The target is a DUF192 domain-containing protein from Coriobacteriaceae.

Target sequence: MSFKYDIPCVATTRSGAEVPLSLRAAKTFRDKAIGYMGARSIAKFCGTVYSRGRSFHTLFMRIPVDVCWIGRFDPSNQSWPVVSLDASVAPWRILFAPRGAVGGIEVAPGTFTESDRPLLIRRLD

Starting binder sequence: MGELTEEQEEKIEKIIRIRMKELQKEMRKYRKIIKALEEEIEEEEDEEKKEKLEELLERVWDIAKKKAKKALKEIEEEIEKVKQ

All structures and binding effects described here come from computation, and none has been measured.

What does Ile75→Arg do in the binder's second helix? The candidate underperforms the starting design in silico. Ile75 rests against the target's Phe29, and with arginine the complex cannot be modelled reliably. A charged side chain is probably a poor substitute for a hydrocarbon beside this aromatic ring.

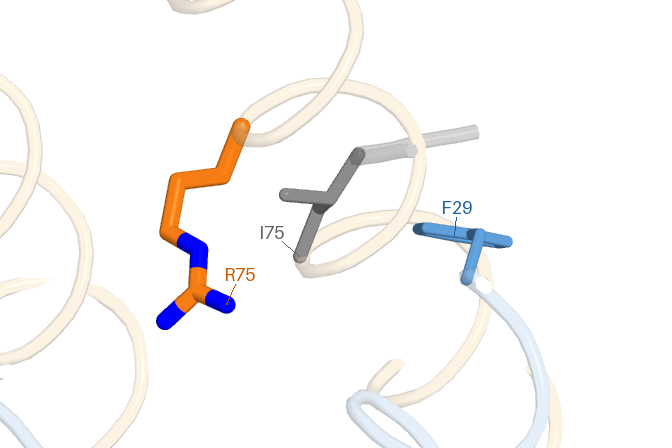
Ile75→Arg beside the target's Phe29, with the old side chain in gray, the new one in orange and target residues in blue. The close-ups each come from a single predicted structure, whose polar contacts are dashed; only those that persist from model to model count as bonds in the text.

How does Arg31→Tyr, in the first helix, compare? Predicted binding is about the same, so the starting design remains the current lead. Both side chains lie against the target's Trp92, which suggests that either a flat guanidinium group or an aromatic ring can cover the indole.

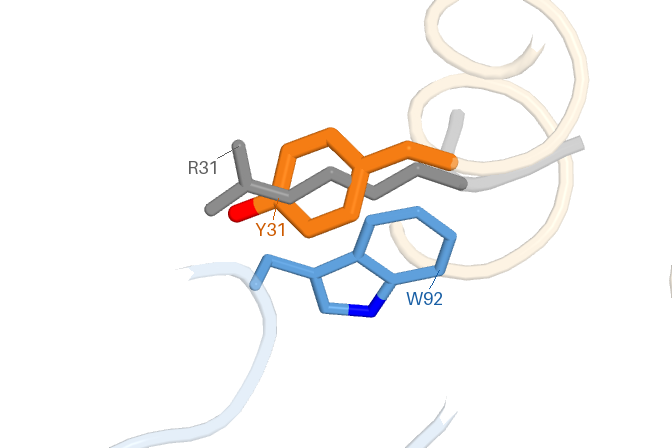
Arg31→Tyr near the target's Trp92.

What about Gln24→Arg, also in the first helix? This candidate performs on a par with the current lead in silico and is not kept. Arginine meets the target's Leu59 and Ile94 just as glutamine does, plausibly because both have a hydrocarbon stem beneath a polar tip.

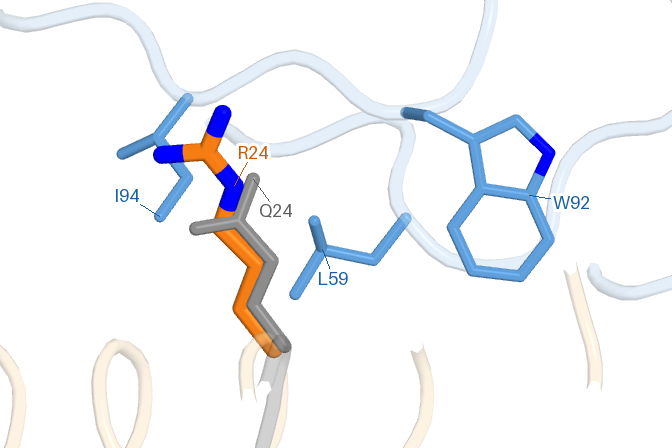
Gln24→Arg with the target's Leu59, Trp92 and Ile94.

What follows from Glu76→Arg in the second helix? The candidate is predicted to bind far more weakly. Glu76 leans on the target's Arg30 and hydrogen-bonds to its backbone, whereas the variant has no dependable binding geometry. Reversing the charge likely sacrifices that bond and brings like charges together.

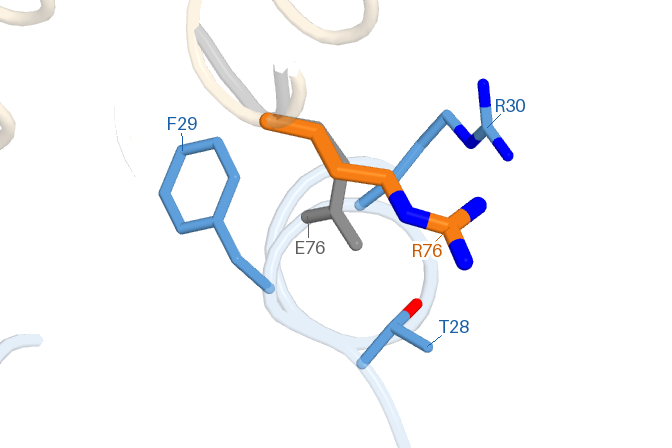
Glu76→Arg, overlaid on the earlier design's pose, with the target's Thr28, Phe29 and Arg30.

How does Met20→Ser/Met27→Trp/Ala68→Phe/Ile79→Met, spanning both helices, fare? It underperforms by a wide margin in silico. In the current lead, Met20 touches the target's Phe29 and His57, Met27 its Phe60, Ala68 its Met37 and Phe60, and Ile79 its Phe29. The candidate cannot be placed with confidence. The new rings may crowd Phe60 while serine removes nonpolar surface, but the four effects cannot be separated.

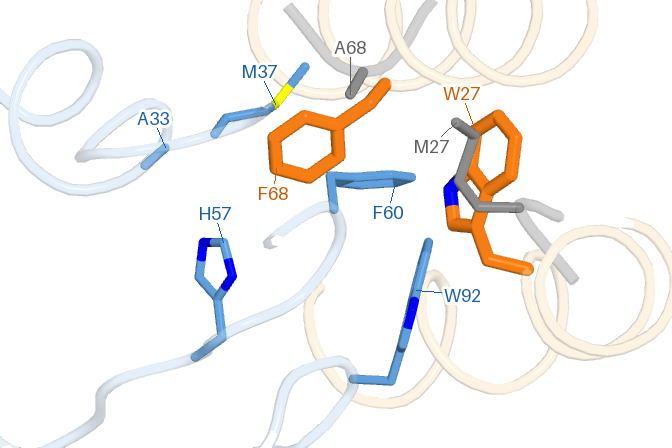
Ala68→Phe and Met27→Trp among the target's Ala33, Met37, His57, Phe60 and Trp92.

Does Leu72→Ile in the second helix make a difference? Predicted binding hardly moves, and the current lead stays. Isoleucine keeps leucine's contacts with the target's Phe29 and Ala33 and also reaches Arg30. This helical patch seems to accept either branching pattern in a nonpolar side chain of this size.

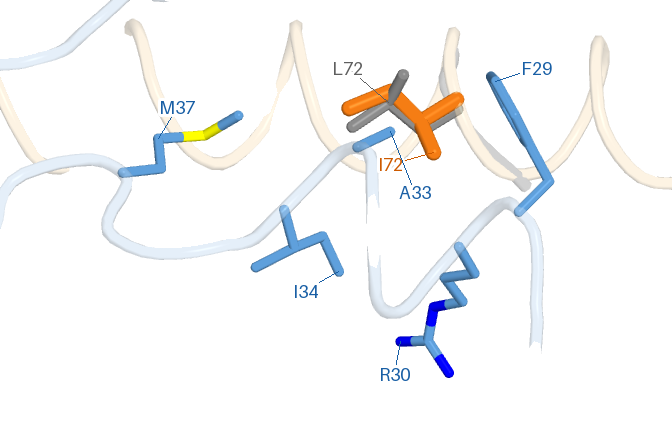
Leu72→Ile facing the target's Phe29, Arg30, Ala33, Ile34 and Met37.

What is the effect of Ile16→Arg in the first helix? Weaker binding is predicted. Ile16 is another neighbour of the target's Phe29, and the arginine variant yields no trustworthy complex. As at binder position 75, the likely cost is putting a charge into a hydrophobic contact.

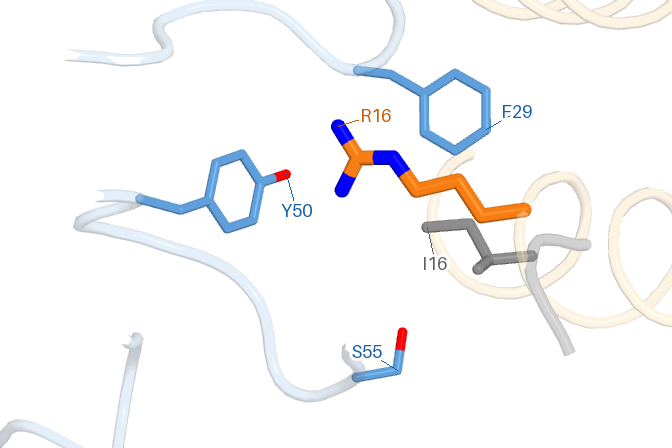
Ile16→Arg with the target's Phe29, Tyr50 and Ser55.

Where does Gln24→Leu leave the design? It underperforms the current lead in silico. Leucine holds on to the target's Leu59 but loses Ile94, and the binder's Arg31 ends up near the like-charged Arg93 of the target. Since glutamine and arginine both reach Ile94, length or a polar tip may matter more here than hydrophobicity.

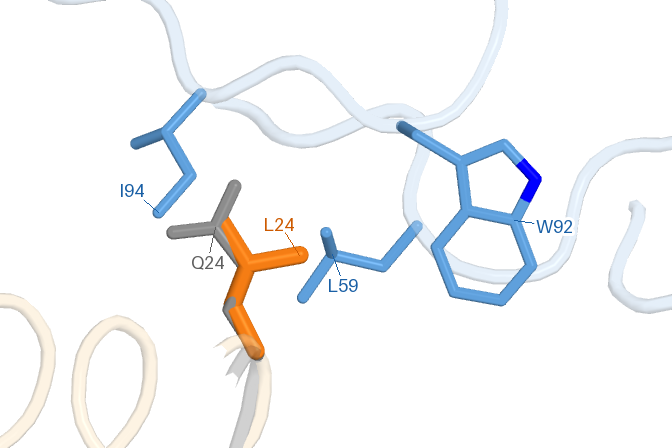
Gln24→Leu beside the target's Leu59, Trp92 and Ile94.

What happens with Ala64→Gly in the second helix? The candidate is predicted to bind much more tightly and becomes the current lead. Ala64 has no consistent target contact, and glycine only grazes the target's Phe60, but the surroundings rearrange. The binder's Tyr30 now meets Phe60, Leu23 moves from Phe60 to Leu59, and Glu13 forms a salt bridge with the target's Arg54. Meanwhile, the binder's Trp61 loses the target's Gly38, and Ala68 loses Met37.

Glycine usually destabilizes a helix, but removing the methyl group may let Phe60 settle more comfortably between the binder's helices.

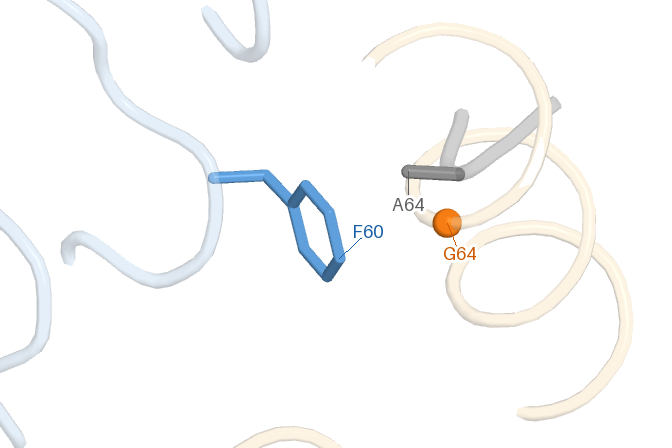
Ala64→Gly next to the target's Phe60.

How does Lys69→Tyr, further along that helix, perform? It strongly outperforms the current lead in silico and takes its place, with Gly64 retained. Lysine touches the target's Ile34, whereas tyrosine spreads over Phe29, Arg30 and Ala33. A broad ring plausibly covers this largely nonpolar helix better than a thin, charged chain.

The binder's first helix adjusts too. Ile16 trades the target's Phe29 for Phe96, Met20 leaves His57 for Ile94 and Phe96, and Glu9 gives up its salt bridge with Arg52.

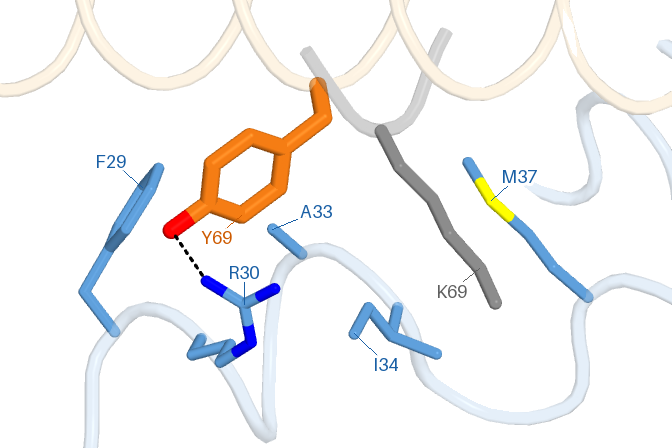
Lys69→Tyr with the target's Phe29, Arg30, Ala33, Ile34 and Met37.

What comes of Glu13→Gln/Gln24→Asn/Gly64→Arg/Lys73→Ser, across both helices? Much weaker binding is predicted. In the current lead, Glu13 pairs with the target's Arg54, Gln24 touches Ile94 and hydrogen-bonds to the Trp92 backbone, Gly64 skims Phe60, and Lys73 lies against Phe29. The variant has no reliable placement. Arginine could fill the room that glycine leaves for Phe60, though the other edits may contribute.

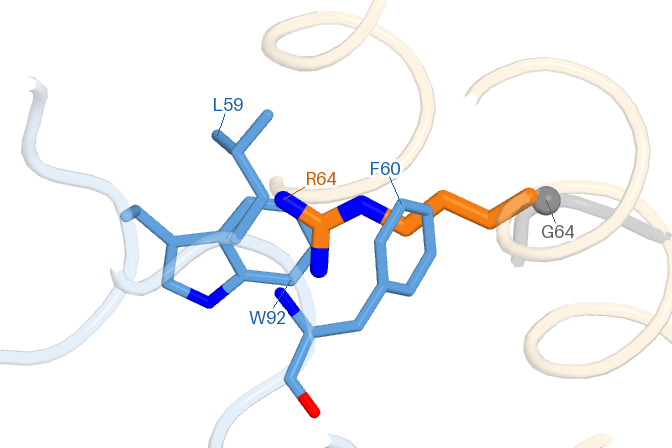
Gly64→Arg, overlaid on the earlier design's pose, with the target's Leu59, Phe60 and Trp92.

And Arg31→Asn/Lys65→Ser/Tyr69→Met/Leu72→Ala, mostly in the second helix? This set underperforms heavily in silico. Asn31 still meets the target's Trp92, but Ser65 keeps Phe60 while losing Met37. Met69 abandons Phe29, Arg30 and Ala33 for Ile34 and Met37, and Ala72 touches Phe29 in place of Ala33 and His57. The binder's Gln24 also loses its hydrogen bond to the Trp92 backbone. Every replacement is smaller, so thinner packing is a plausible shared cause.

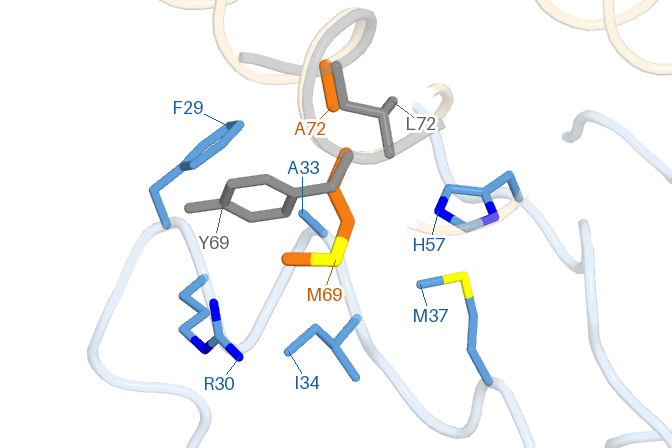
Tyr69→Met and Leu72→Ala with the target's Phe29, Arg30, Ala33, Ile34, Met37 and His57.

What does Leu57→Tyr/Trp61→Met/Lys65→Met/Lys73→Asn do in the second helix? The candidate is predicted to bind more tightly, and all four edits pass into the current lead. Tyr57 brushes the target's Arg62, where leucine has no lasting contact. The binder's Met61 keeps tryptophan's contacts with Phe60 and Arg62 but not Gly38. Met65 still meets Met37 and Phe60, Asn73 still meets Phe29, and the binder's Glu58 gains a salt bridge with the target's Arg40.

Removing two lysines may suit this arginine-rich surface, and methionine fits the nonpolar neighbours of position 65, but no edit can be credited alone.

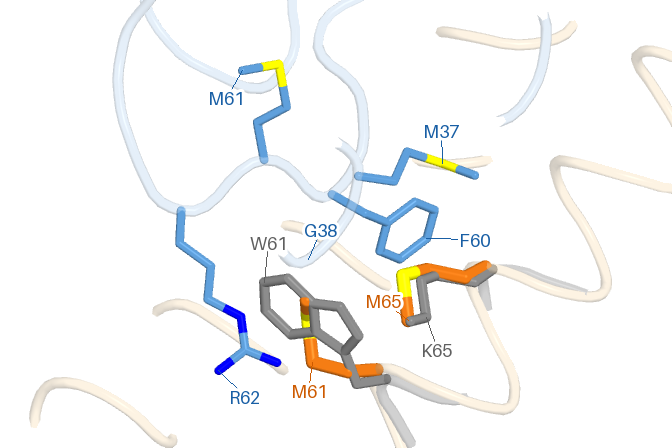
Trp61→Met and Lys65→Met with the target's Met37, Gly38, Phe60, Met61 and Arg62.

What does Gly64→Lys do by itself? Predicted binding becomes far weaker. Glycine just reaches the target's Phe60, and with lysine no convincing complex emerges. Together with the earlier advantage of glycine over alanine, this suggests that the position has little room for any side chain.

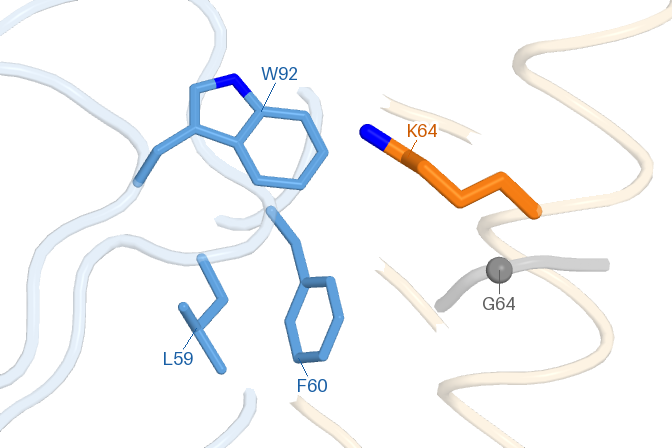
Gly64→Lys with the target's Leu59, Phe60 and Trp92.

How does Glu13→Ile/Met27→Gln/Tyr30→Lys/Gly64→Ala, mainly in the first helix, compare? In silico, it underperforms badly. The current lead uses Glu13 to pair with the target's Arg54, Met27 to cover Leu59 and Phe60, and Tyr30 and Gly64 to flank Phe60. The variant's position on the target is uncertain. More polar side chains and a restored methyl group probably make a poorer pocket for Phe60, although their shares are unknown.

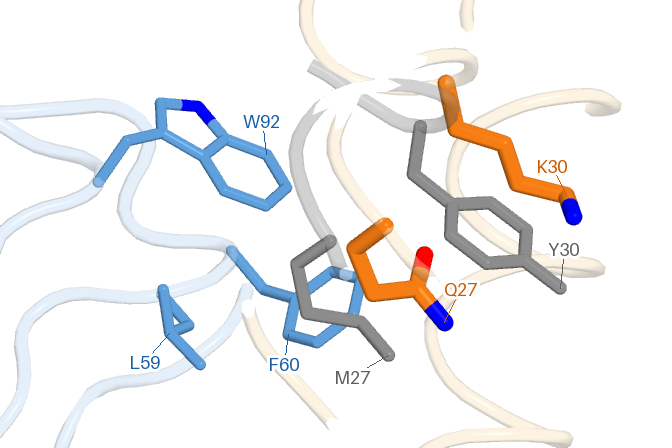
Met27→Gln and Tyr30→Lys near the target's Leu59, Phe60 and Trp92.

What is the result of Leu23→Ala in the first helix? The candidate is predicted to bind more weakly. Leucine sits against the target's Leu59, while alanine makes no lasting contact and the binder shifts. Its Ile16 and Arg17 leave the target's Phe96, and Glu13 loses the salt bridge with Arg54. Ile16 now touches Phe29, and Met20 gains Phe29 and Ala33. Leucine's bulk appears to help hold this helix in position.

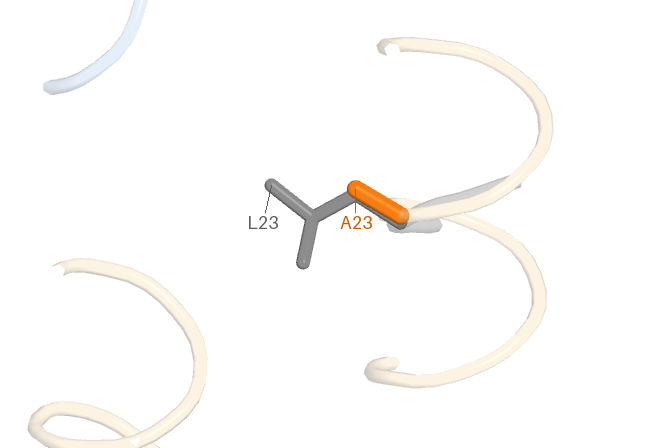
Leu23→Ala, with the old binder overlaid on the new pose and no target residue close enough to draw.

How about Tyr30→Thr in the same helix? It underperforms the current lead in silico. Threonine still touches the target's Phe60, but the binder's Ile16 moves from Phe96 to Phe29, and Met20 loses Ile94 and Phe96. Glu9 regains its salt bridge with the target's Arg52, and Glu13 rests against Arg54. The larger ring may brace the helix against Phe60 in a way that threonine cannot.

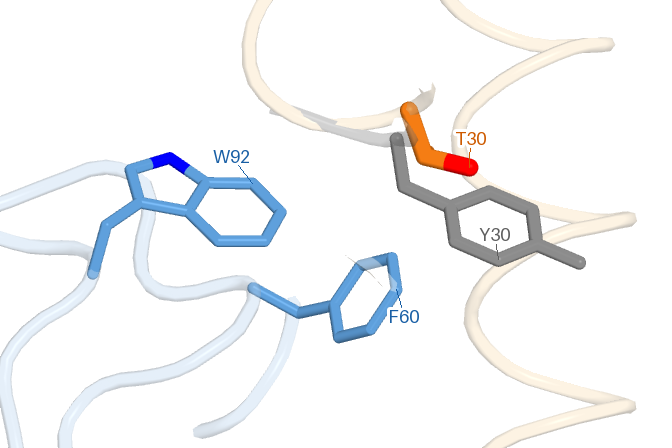
Tyr30→Thr beside the target's Phe60 and Trp92.

What changes with Glu13→Val, near the start of the first helix? The candidate is predicted to bind about as tightly as the current lead, which is retained. The salt bridge with the target's Arg54 gives way to a glancing contact, and the binder's Ile16 now also meets Arg54. Either the ion pair contributes little or the new packing offsets its loss.

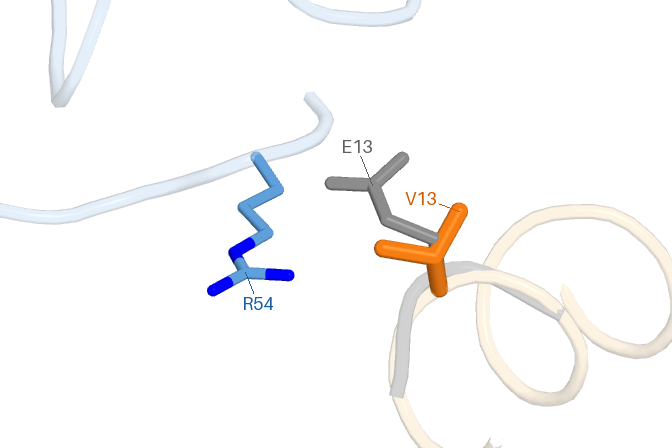
Glu13→Val next to the target's Arg54.

Where does Glu13→Lys/Met27→Ile/Tyr30→His/Arg31→Asn, all in the first helix, stand? It is predicted to bind much more weakly. The original residues engage the target's Arg54 (Glu13), Leu59 and Phe60 (Met27), Phe60 (Tyr30) and Trp92 (Arg31), and the variant cannot be positioned reliably. Lysine may repel Arg54 while the shorter side chains cover Phe60 and Trp92 less well, but the causes remain entangled.

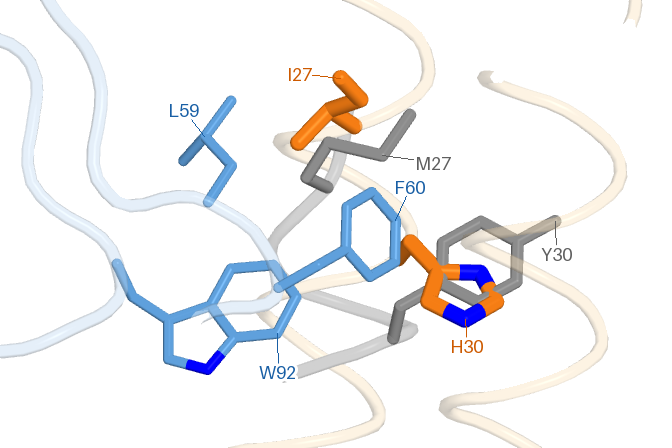
Met27→Ile and Tyr30→His with the target's Leu59, Phe60 and Trp92.

The best design overall carries Leu57→Tyr/Trp61→Met/Ala64→Gly/Lys65→Met/Lys69→Tyr/Lys73→Asn. It far outperforms the starting design in silico, and its interface is modelled with confidence.

Final binder sequence: MGELTEEQEEKIEKIIRIRMKELQKEMRKYRKIIKALEEEIEEEEDEEKKEKLEELYERVMDIGMKKAYKALNEIEEEIEKVKQ

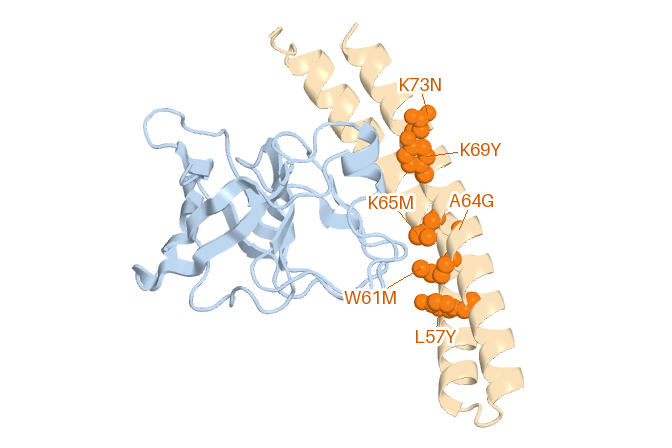
The final complex, with the target in pale blue, the binder in pale orange and side chains that differ from the start as orange spheres.

The predictions favor a roomy, largely nonpolar pocket for the target's Leu59 and Phe60. On the binder, that means leucine at 23, methionine at 27, an aromatic ring at 30, alanine at 68 and, above all, glycine at 64. Methionines at 61 and 65 complete the pocket, though their support comes only from a combined edit.

Against the target helix bearing Phe29, Arg30 and Ala33, the predictions favor tyrosine at binder position 69, leucine or isoleucine at 72, and glutamate at 76. Along the target's Ile94 and Phe96, the best design places nonpolar Ile16 and Met20, with a long, polar-tipped side chain at 24. Binder position 31 accepts arginine or tyrosine against the target's Trp92. Glu58 complements the target's Arg40 and Arg62, while the salt bridge from Glu13 appears dispensable.

The edits to avoid, by these predictions, are arginine at binder positions 16, 75 or 76, leucine at 24, shrinking Leu23 or Tyr30, and adding a side chain at 64.